# Substitutions in a minibinder against a putative Se/S carrier protein

The target is a bacterial putative Se/S carrier protein-like domain-containing protein.

Target sequence: MNDVILFYSTNVALKMEKLVKAGGITAKLIPAPRHLSSDCTFALRFDRRRRAAVERILHNNEIEHAGIHPLDRF

Starting binder sequence: PSKALRYILKIIAVPVKWMIEDGKVSKSNPKRQNLKKDLDFLKELVAQGGKGLDEDEYEEEDFGEENYLSMSDEAFERKMKELDDILN

Structure prediction before any mutation:
Amino acid sequence: MNDVILFYSTNVALKMEKLVKAGGITAKLIPAPRHLSSDCTFALRFDRRRRAAVERILHNNEIEHAGIHPLDRF
Amino acid sequence: PSKALRYILKIIAVPVKWMIEDGKVSKSNPKRQNLKKDLDFLKELVAQGGKGLDEDEYEEEDFGEENYLSMSDEAFERKMKELDDILN
Repeated sequence: MNDVILFYSTNVALKMEKLVKAGGITAKLIPAPRHLSSDCTFALRFDRRRRAAVERILHNNEIEHAGIHPLDRF
Repeated sequence: PSKALRYILKIIAVPVKWMIEDGKVSKSNPKRQNLKKDLDFLKELVAQGGKGLDEDEYEEEDFGEENYLSMSDEAFERKMKELDDILN
């Protein structure tokens, strides 16, 4: 079961991918899911069980994002 | 171009296709403006040879598009120009 973080820009998405992987979290860049995105191009998919750790990384590094949503497939 | 650069191209190309399908192609559309910025960033990454990109495990993902990871260098350049023409 996966969650996605939505991003407004490529460089922020790439930065977050590196940060979560450095924290030992498996993650993958994907296109922002068609039905979730209004202004976002990139999303980062990660295991929902790691959501608390991902949220700490977002907060501690002041990563701007457009929300975190459940994603069961994609 | 590297597999990482091809993958990033696909991540941009897929939403461009969706934007066109939805008819939301106005220059004032924030989605279009963001895609243009993303393509400009990809151009910079290509110019730098993919500096700072992780070249590890890239696998084909089914985003409803053809396989970008095996495209020729010429196909990559053609797709880059195609997207540039659409977004400018």

All structures and binding outcomes described here are computed predictions, not measurements.

## D54L

The first variant replaces Asp54, a binder loop residue with no lasting target contact, with leucine. D54L is expected to raise affinity for the target and is carried forward.

Leu54 rests against the target's helical residues Glu17 and Lys18. Although their tips are charged, these side chains have hydrocarbon stems, which probably give leucine a surface that the short, charged aspartate cannot use.

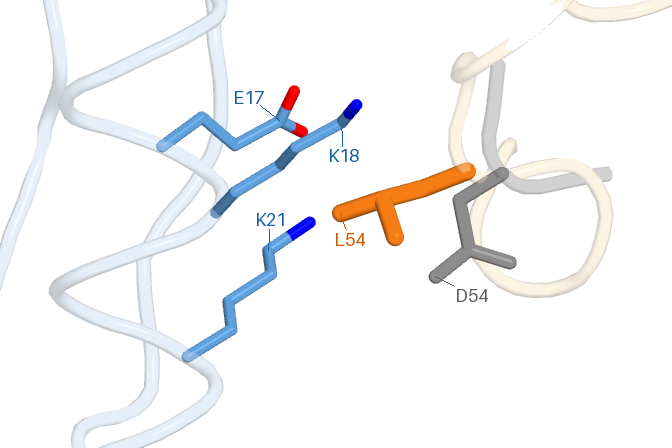
D54L beside target Glu17, Lys18 and Lys21, with the old side chain in gray, the new one in orange and target residues in blue. Each close-up shows one of several predicted models, with close polar atoms joined by dashes; the text follows the consensus of the predictions, so the two can differ.

## F63Q

Binder Phe63 reaches from a loop to target Ile30, Pro31 and Phe74, and here becomes glutamine. The variant is predicted to bind more loosely than the best design so far, so Phe63 stays.

Gln63 finds no stable partner, and several nearby loop contacts rearrange. A flexible polar amide is likely a poor substitute for an aromatic ring on this nonpolar patch.

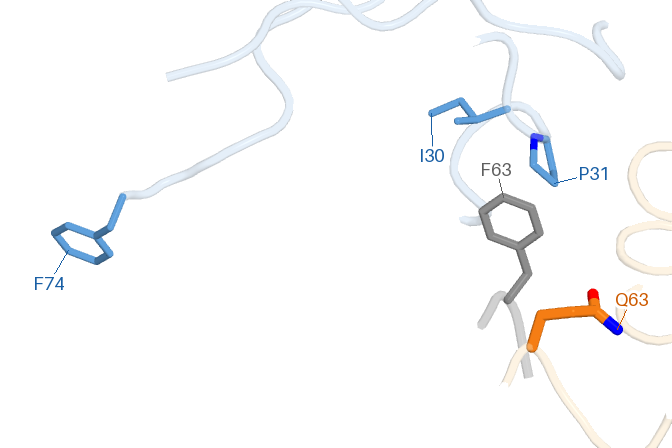
F63Q with target Ile30, Pro31 and Phe74.

## I8L+K31Y+E60D

Three binder residues change together. Ile8 in helix 1 touches target Leu14, while Glu60 in a loop has no regular partner. Lys31 in helix 2 lies along target Ser38 through Thr41 and hydrogen-bonds to the Cys40 backbone. With I8L+K31Y+E60D, predicted binding goes up, and all three substitutions are kept.

Leu8 only grazes target Leu14, Leu29 and Phe42, as Asp60 does target Lys28. Tyr31 gives up the hydrogen bond and lies against target Asp39 and Thr41. Elsewhere, binder Leu54 now reaches target Lys21, while some other contacts lapse. The tyrosine ring may cover the target surface well, but no single substitution can be credited.

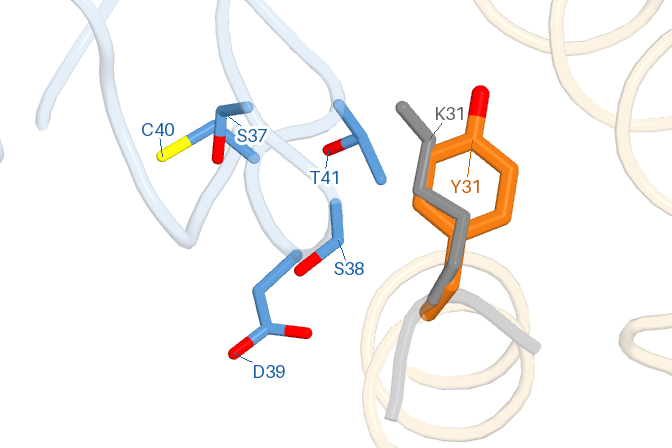
K31Y with target Ser37, Ser38, Asp39, Cys40 and Thr41.

## A75E

Ala75, in binder helix 3, has no sustained contact with the target and becomes glutamate. The modelled outcome of A75E is a complex of about the same stability, and the substitution is not kept.

Glu75 does not engage the target either, so the added charge probably sits too far away to matter.

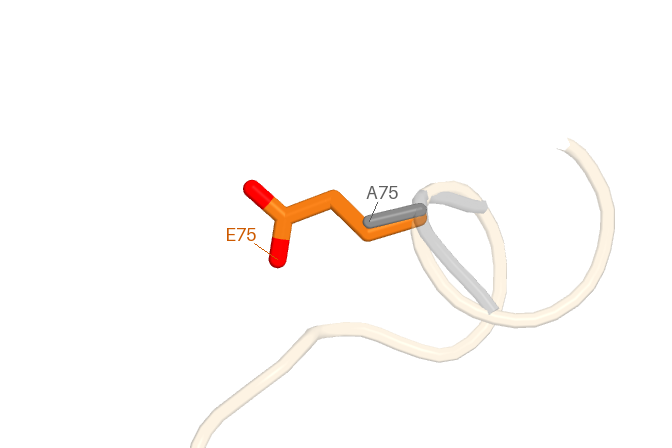
A75E, with no target residue near enough to draw.

## L8I

This variant returns binder Leu8, which brushes target Leu14, Leu29 and Phe42, to isoleucine. What follows for predicted binding is no net effect, and Leu8 remains.

Ile8 settles on target Leu14 again, and binder Ile11 regains a contact with target Leu29. Either aliphatic side chain seems to serve, which suggests that the earlier gain from three substitutions owes more to K31Y, E60D or both.

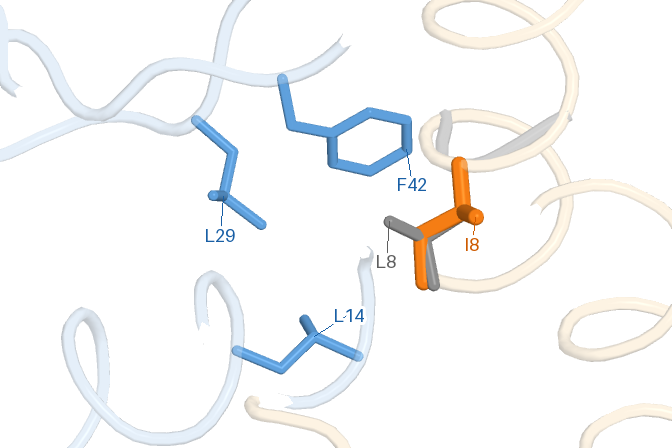
L8I with target Leu14, Leu29 and Phe42.

## L45A

Leu45, in binder helix 2, makes only glancing contact with target Leu14 and is trimmed to alanine. The computed effect of L45A on binding is neutral, and leucine is retained.

Ala45 has no persistent target contact. The light touch of the larger side chain apparently contributes little.

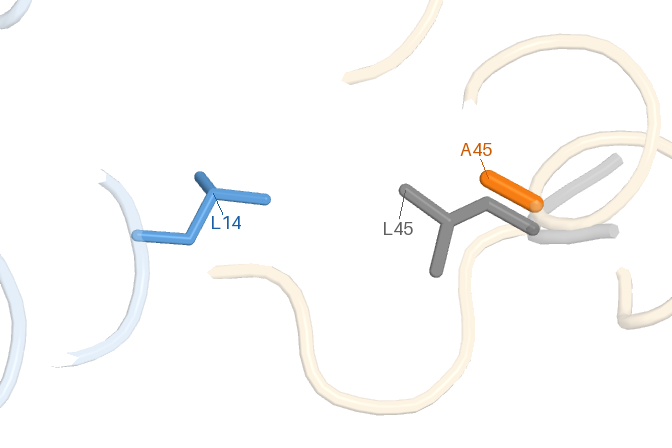
L45A with target Leu14.

## V16I

Val16, in binder helix 1, has no steady partner on the target and becomes isoleucine. V16I is expected to leave affinity essentially intact and is not carried forward.

Ile16 also stays out of the interface. Binder Ile11 again picks up target Leu29, but that contact alone seems too little to shift the outcome.

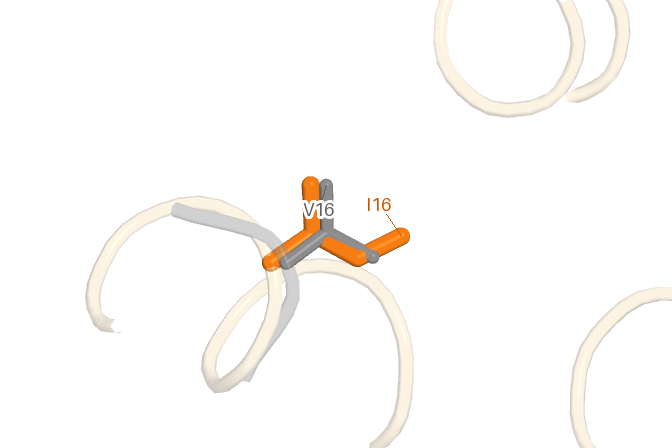
V16I, with no target residue near enough to draw.

## D38Q

Asp38, in binder helix 2, hydrogen-bonds to target Thr10 and Thr41 and sits against Phe42. With glutamine in its place, predicted binding is on par with the best design so far, so Asp38 stays.

Gln38 hydrogen-bonds to the target's Thr10 side chain and the Tyr8 and Thr10 backbones, and touches Ser9 and Phe42. Binder Asn34 shifts its hydrogen bonding from target Asp39 to Tyr8 and Thr41. The rebuilt network appears to compensate, suggesting that a negative charge is not essential here.

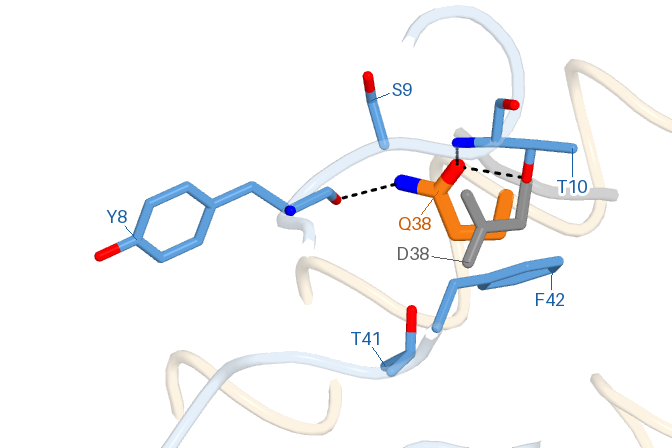
D38Q with target Tyr8, Ser9, Thr10, Thr41 and Phe42.

## P15N

Pro15, in binder helix 1, lies against target Pro31 and is replaced by asparagine. With P15N, modelled binding goes up, and this variant becomes the best design so far.

Asn15 contacts target Thr41 and hydrogen-bonds to its backbone. Binder Ile11 recovers target Leu29, while binder Phe41 loses target Leu14. The new hydrogen bond is a plausible source of the gain, and removing a proline may also let the helix form more regularly.

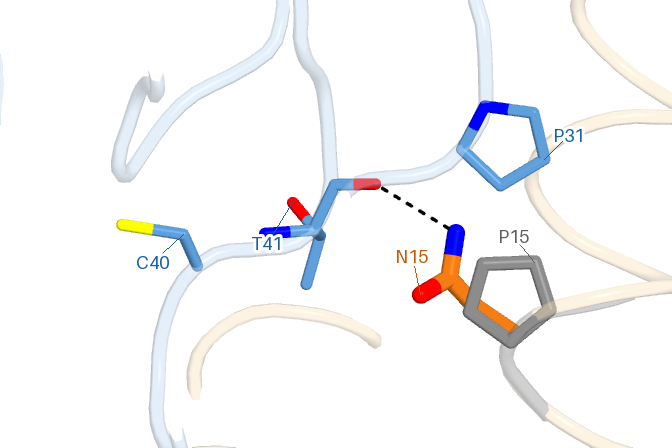
P15N with target Pro31, Cys40 and Thr41.

## L54F

Binder Leu54, which now spans target Glu17, Lys18 and Lys21 from its loop, becomes phenylalanine. In the prediction, L54F leaves the stability of the complex about unchanged, and leucine is kept.

Phe54 covers the two target lysines but no longer Glu17. This surface seems to accept either hydrophobic side chain, with no reward for extra size.

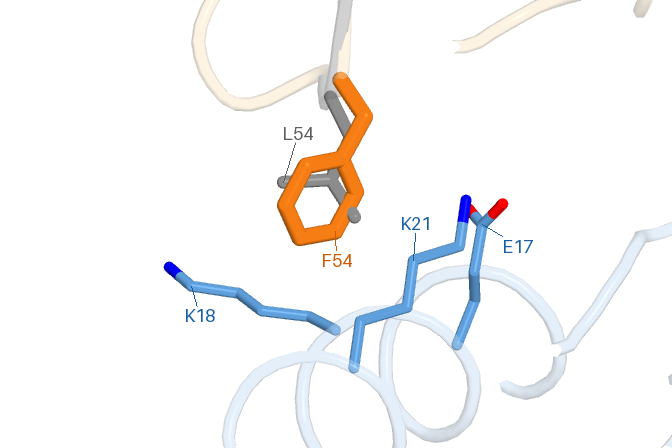
L54F with target Glu17, Lys18 and Lys21.

## D38Y

Binder Asp38 currently hydrogen-bonds to target Thr41 and to both the side chain and backbone of Thr10, and touches Phe42. The binder is changed by D38Y. What follows is a large impairment of predicted binding, and the variant is dropped.

Tyr38 presses against target Ser9, Thr10, Thr41 and Phe42 and hydrogen-bonds to Thr41 and the Tyr8 backbone, but the bonds to Thr10 are gone. The ring probably crowds a polar site, so its broader contact does not make for a better fit.

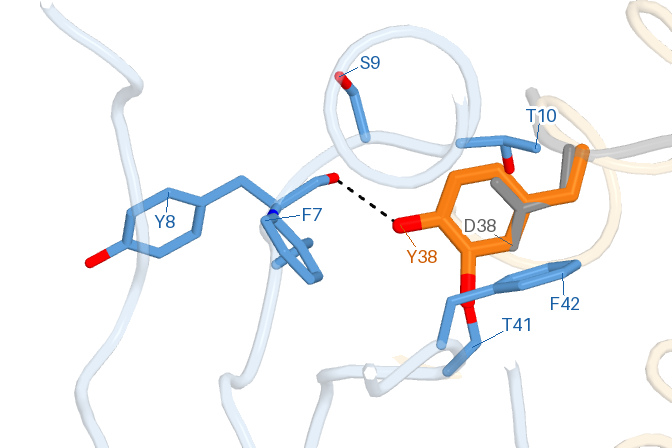
D38Y with target Phe7, Tyr8, Ser9, Thr10, Thr41 and Phe42.

## N15H

Histidine replaces binder Asn15, the helix 1 residue that touches target Thr41 and bonds to its backbone. The predicted effect of N15H on binding is strongly detrimental, so Asn15 stays.

His15 keeps those interactions, reaches target Pro31 and Ala32, and bonds to the Ala32 backbone. However, binder Tyr7, Lys24 and Tyr31 lose contacts with target Lys28, Ser38 and Thr41, respectively. The larger ring may gain its local contacts by disturbing how the rest of the binder sits.

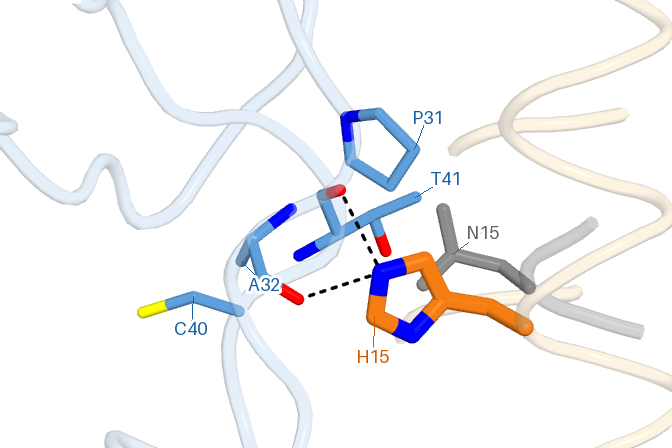
N15H with target Pro31, Ala32, Cys40 and Thr41.

## I11F+D38H+E61D

Ile11, in binder helix 1, nestles among target Leu29, Ile30, Pro31 and Phe42. Binder Asp38 bonds to target Thr10 and Thr41, and the binder's loop residue Glu61 forms salt bridges with target Lys28 and Arg45. I11F+D38H+E61D is expected to lower affinity sharply, and none of the three is kept.

The variant cannot be placed reliably on the target, so its contacts offer no explanation. Rings at positions 11 and 38 could overfill the interface, and the shorter Asp61 could fall short of its partners, but these possibilities cannot be separated.

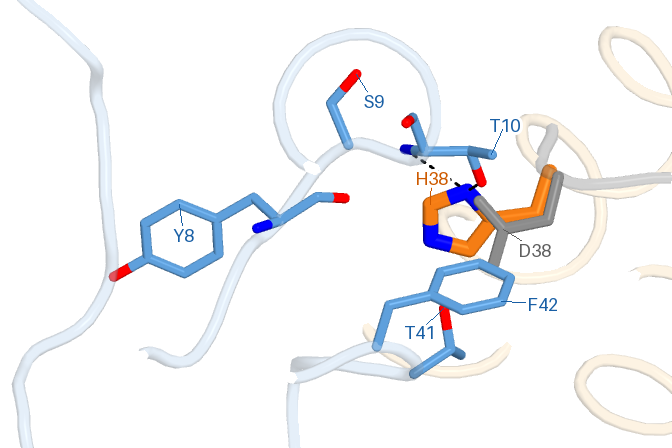
D38H with target Tyr8, Ser9, Thr10, Thr41 and Phe42.

## L8I+N15P+Y31K

Three binder positions return to their starting residues. Beforehand, Leu8 touches target Leu14 and Phe42, Asn15 bonds to the target's Thr41 backbone, and Tyr31 covers target Asp39, Cys40 and Thr41. The variant is modelled as a looser binder than the best design so far and is set aside.

Ile8 touches target Leu14, Pro15 returns to target Pro31, and Lys31 regains its bond to the target's Cys40 backbone. Position 15 loses its hydrogen bond, as does binder Lys24 with target Ser38. Since L8I alone is neutral and P15N alone is favorable in the predictions, losing Asn15 probably contributes. The share of Y31K is unresolved.

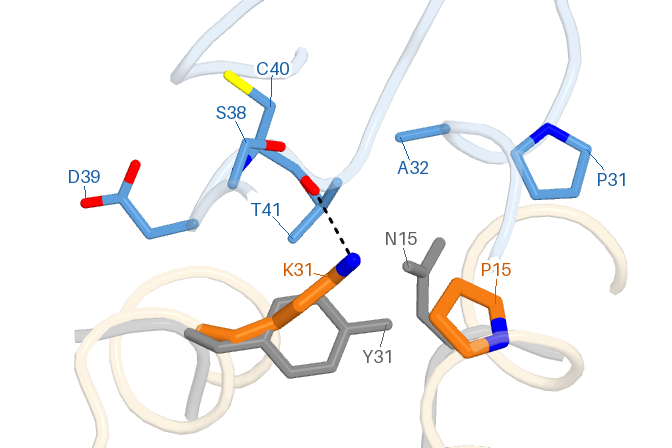
Y31K and N15P with target Pro31, Ala32 and Ser38 through Thr41.

## Y7R

Tyr7, in binder helix 1, lies on the target strand at Lys28 and Leu29 and hydrogen-bonds to the Leu29 backbone. When it becomes arginine, predicted binding goes down, and tyrosine is retained.

Arg7 forms a salt bridge with target Glu17 but also approaches the positive charge of target Lys21. The new ion pair likely cannot repay both that repulsion and the lost hold on the strand.

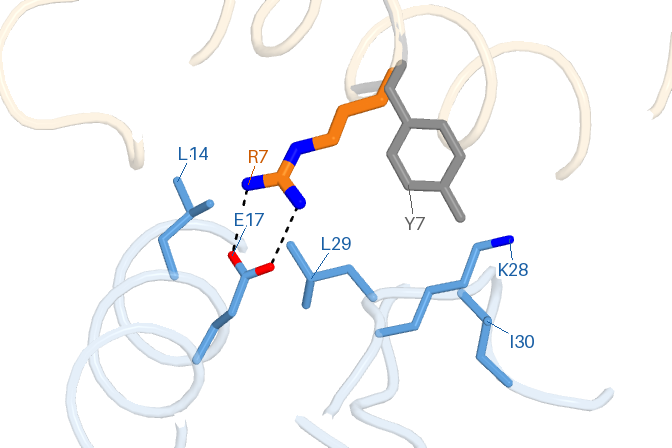
Y7R with target Leu14, Glu17, Lys28, Leu29 and Ile30.

## N34Y+L35Y+D38F

Three residues of binder helix 2 become aromatic. Asn34 bonds to the target's Asp39 backbone, Leu35 touches target Thr41, and Asp38 bonds to target Thr10 and Thr41. The computed outcome of N34Y+L35Y+D38F is a greatly destabilized complex, and the variant is discarded.

No dependable binding arrangement emerges, so the new contacts are unknown. Added bulk and lost hydrogen bonds are plausible causes, consistent with D38Y, though no one substitution can be blamed.

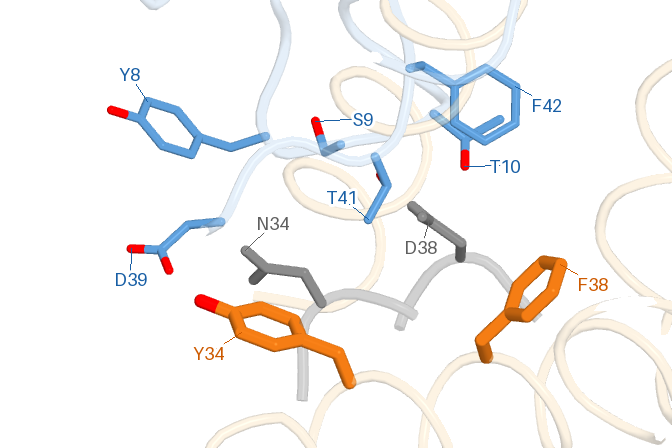
D38F and N34Y, with the variant laid onto the earlier design's pose, beside target Tyr8, Ser9, Thr10, Asp39, Thr41 and Phe42.

## D38K

The binder is changed by D38K, reversing the charge of the residue that bonds to target Thr10 and Thr41. What follows for predicted binding is impairment, and Asp38 stays.

Lys38 bonds to the target's Tyr8 backbone and lies against Thr41 and Phe42, but hydrogen-bonds to neither threonine. Binder Tyr31 also slips off target Asp39 and Thr41. Lysine and tyrosine both lose the Thr10 bonds that the tolerated glutamine preserves, which suggests that those bonds are what this position needs.

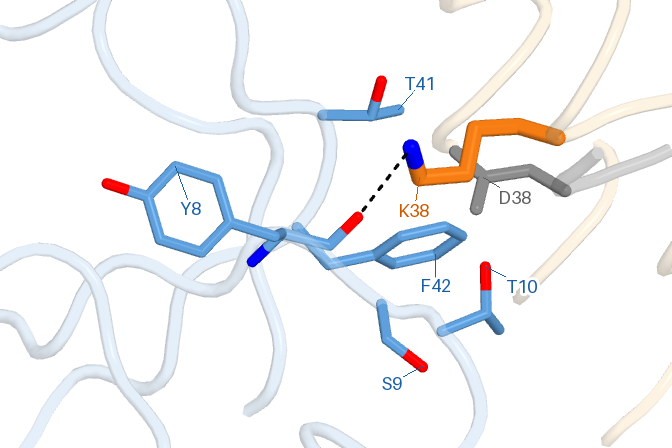
D38K with target Tyr8, Ser9, Thr10, Thr41 and Phe42.

## I8L+P15N+K31Y+D54L+E60D

The best design overall carries these five substitutions. It is predicted to bind far better than the starting design, and its interface is modelled with confidence.

Final binder sequence: PSKALRYLLKIIAVNVKWMIEDGKVSKSNPYRQNLKKDLDFLKELVAQGGKGLLEDEYEDEDFGEENYLSMSDEAFERKMKELDDILN

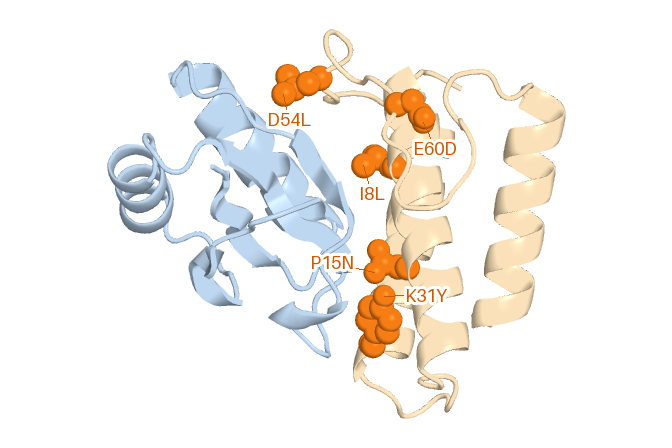
The whole final complex, with the target in pale blue, the binder in pale orange and side chains that differ from the start as orange spheres.

## What this target wants from a binder

The predictions favor nonpolar cover for the target's Lys28 to Pro31 strand and its neighbors. Binder Tyr7 and Phe63 supply aromatic rings there, and modelled binding suffers when they become arginine and glutamine, respectively. Binder Ile11 shares that surface, though it is never changed alone. At binder position 54, leucine or phenylalanine suits the stems of target Lys18 and Lys21.

Around target Thr10 and Thr41, the predictions favor well-fitted hydrogen-bonding side chains: asparagine at binder position 15, and aspartate at 38, with glutamine tolerated. Binder Tyr31 lies nearby, but its benefit is not separated from that of Asp60. Salt bridges from binder Glu21 and Asp22 to target Arg34, and from binder Glu61 to target Lys28 and Arg45, also feature in the modelled interface, although none is tested alone.

The single substitutions tried at binder positions 8, 16, 45 and 75 make little predicted difference. The changes to avoid, by these predictions, are rings at positions 15 and 38, positive charges at 7 and 38, and a polar amide in place of the ring at 63.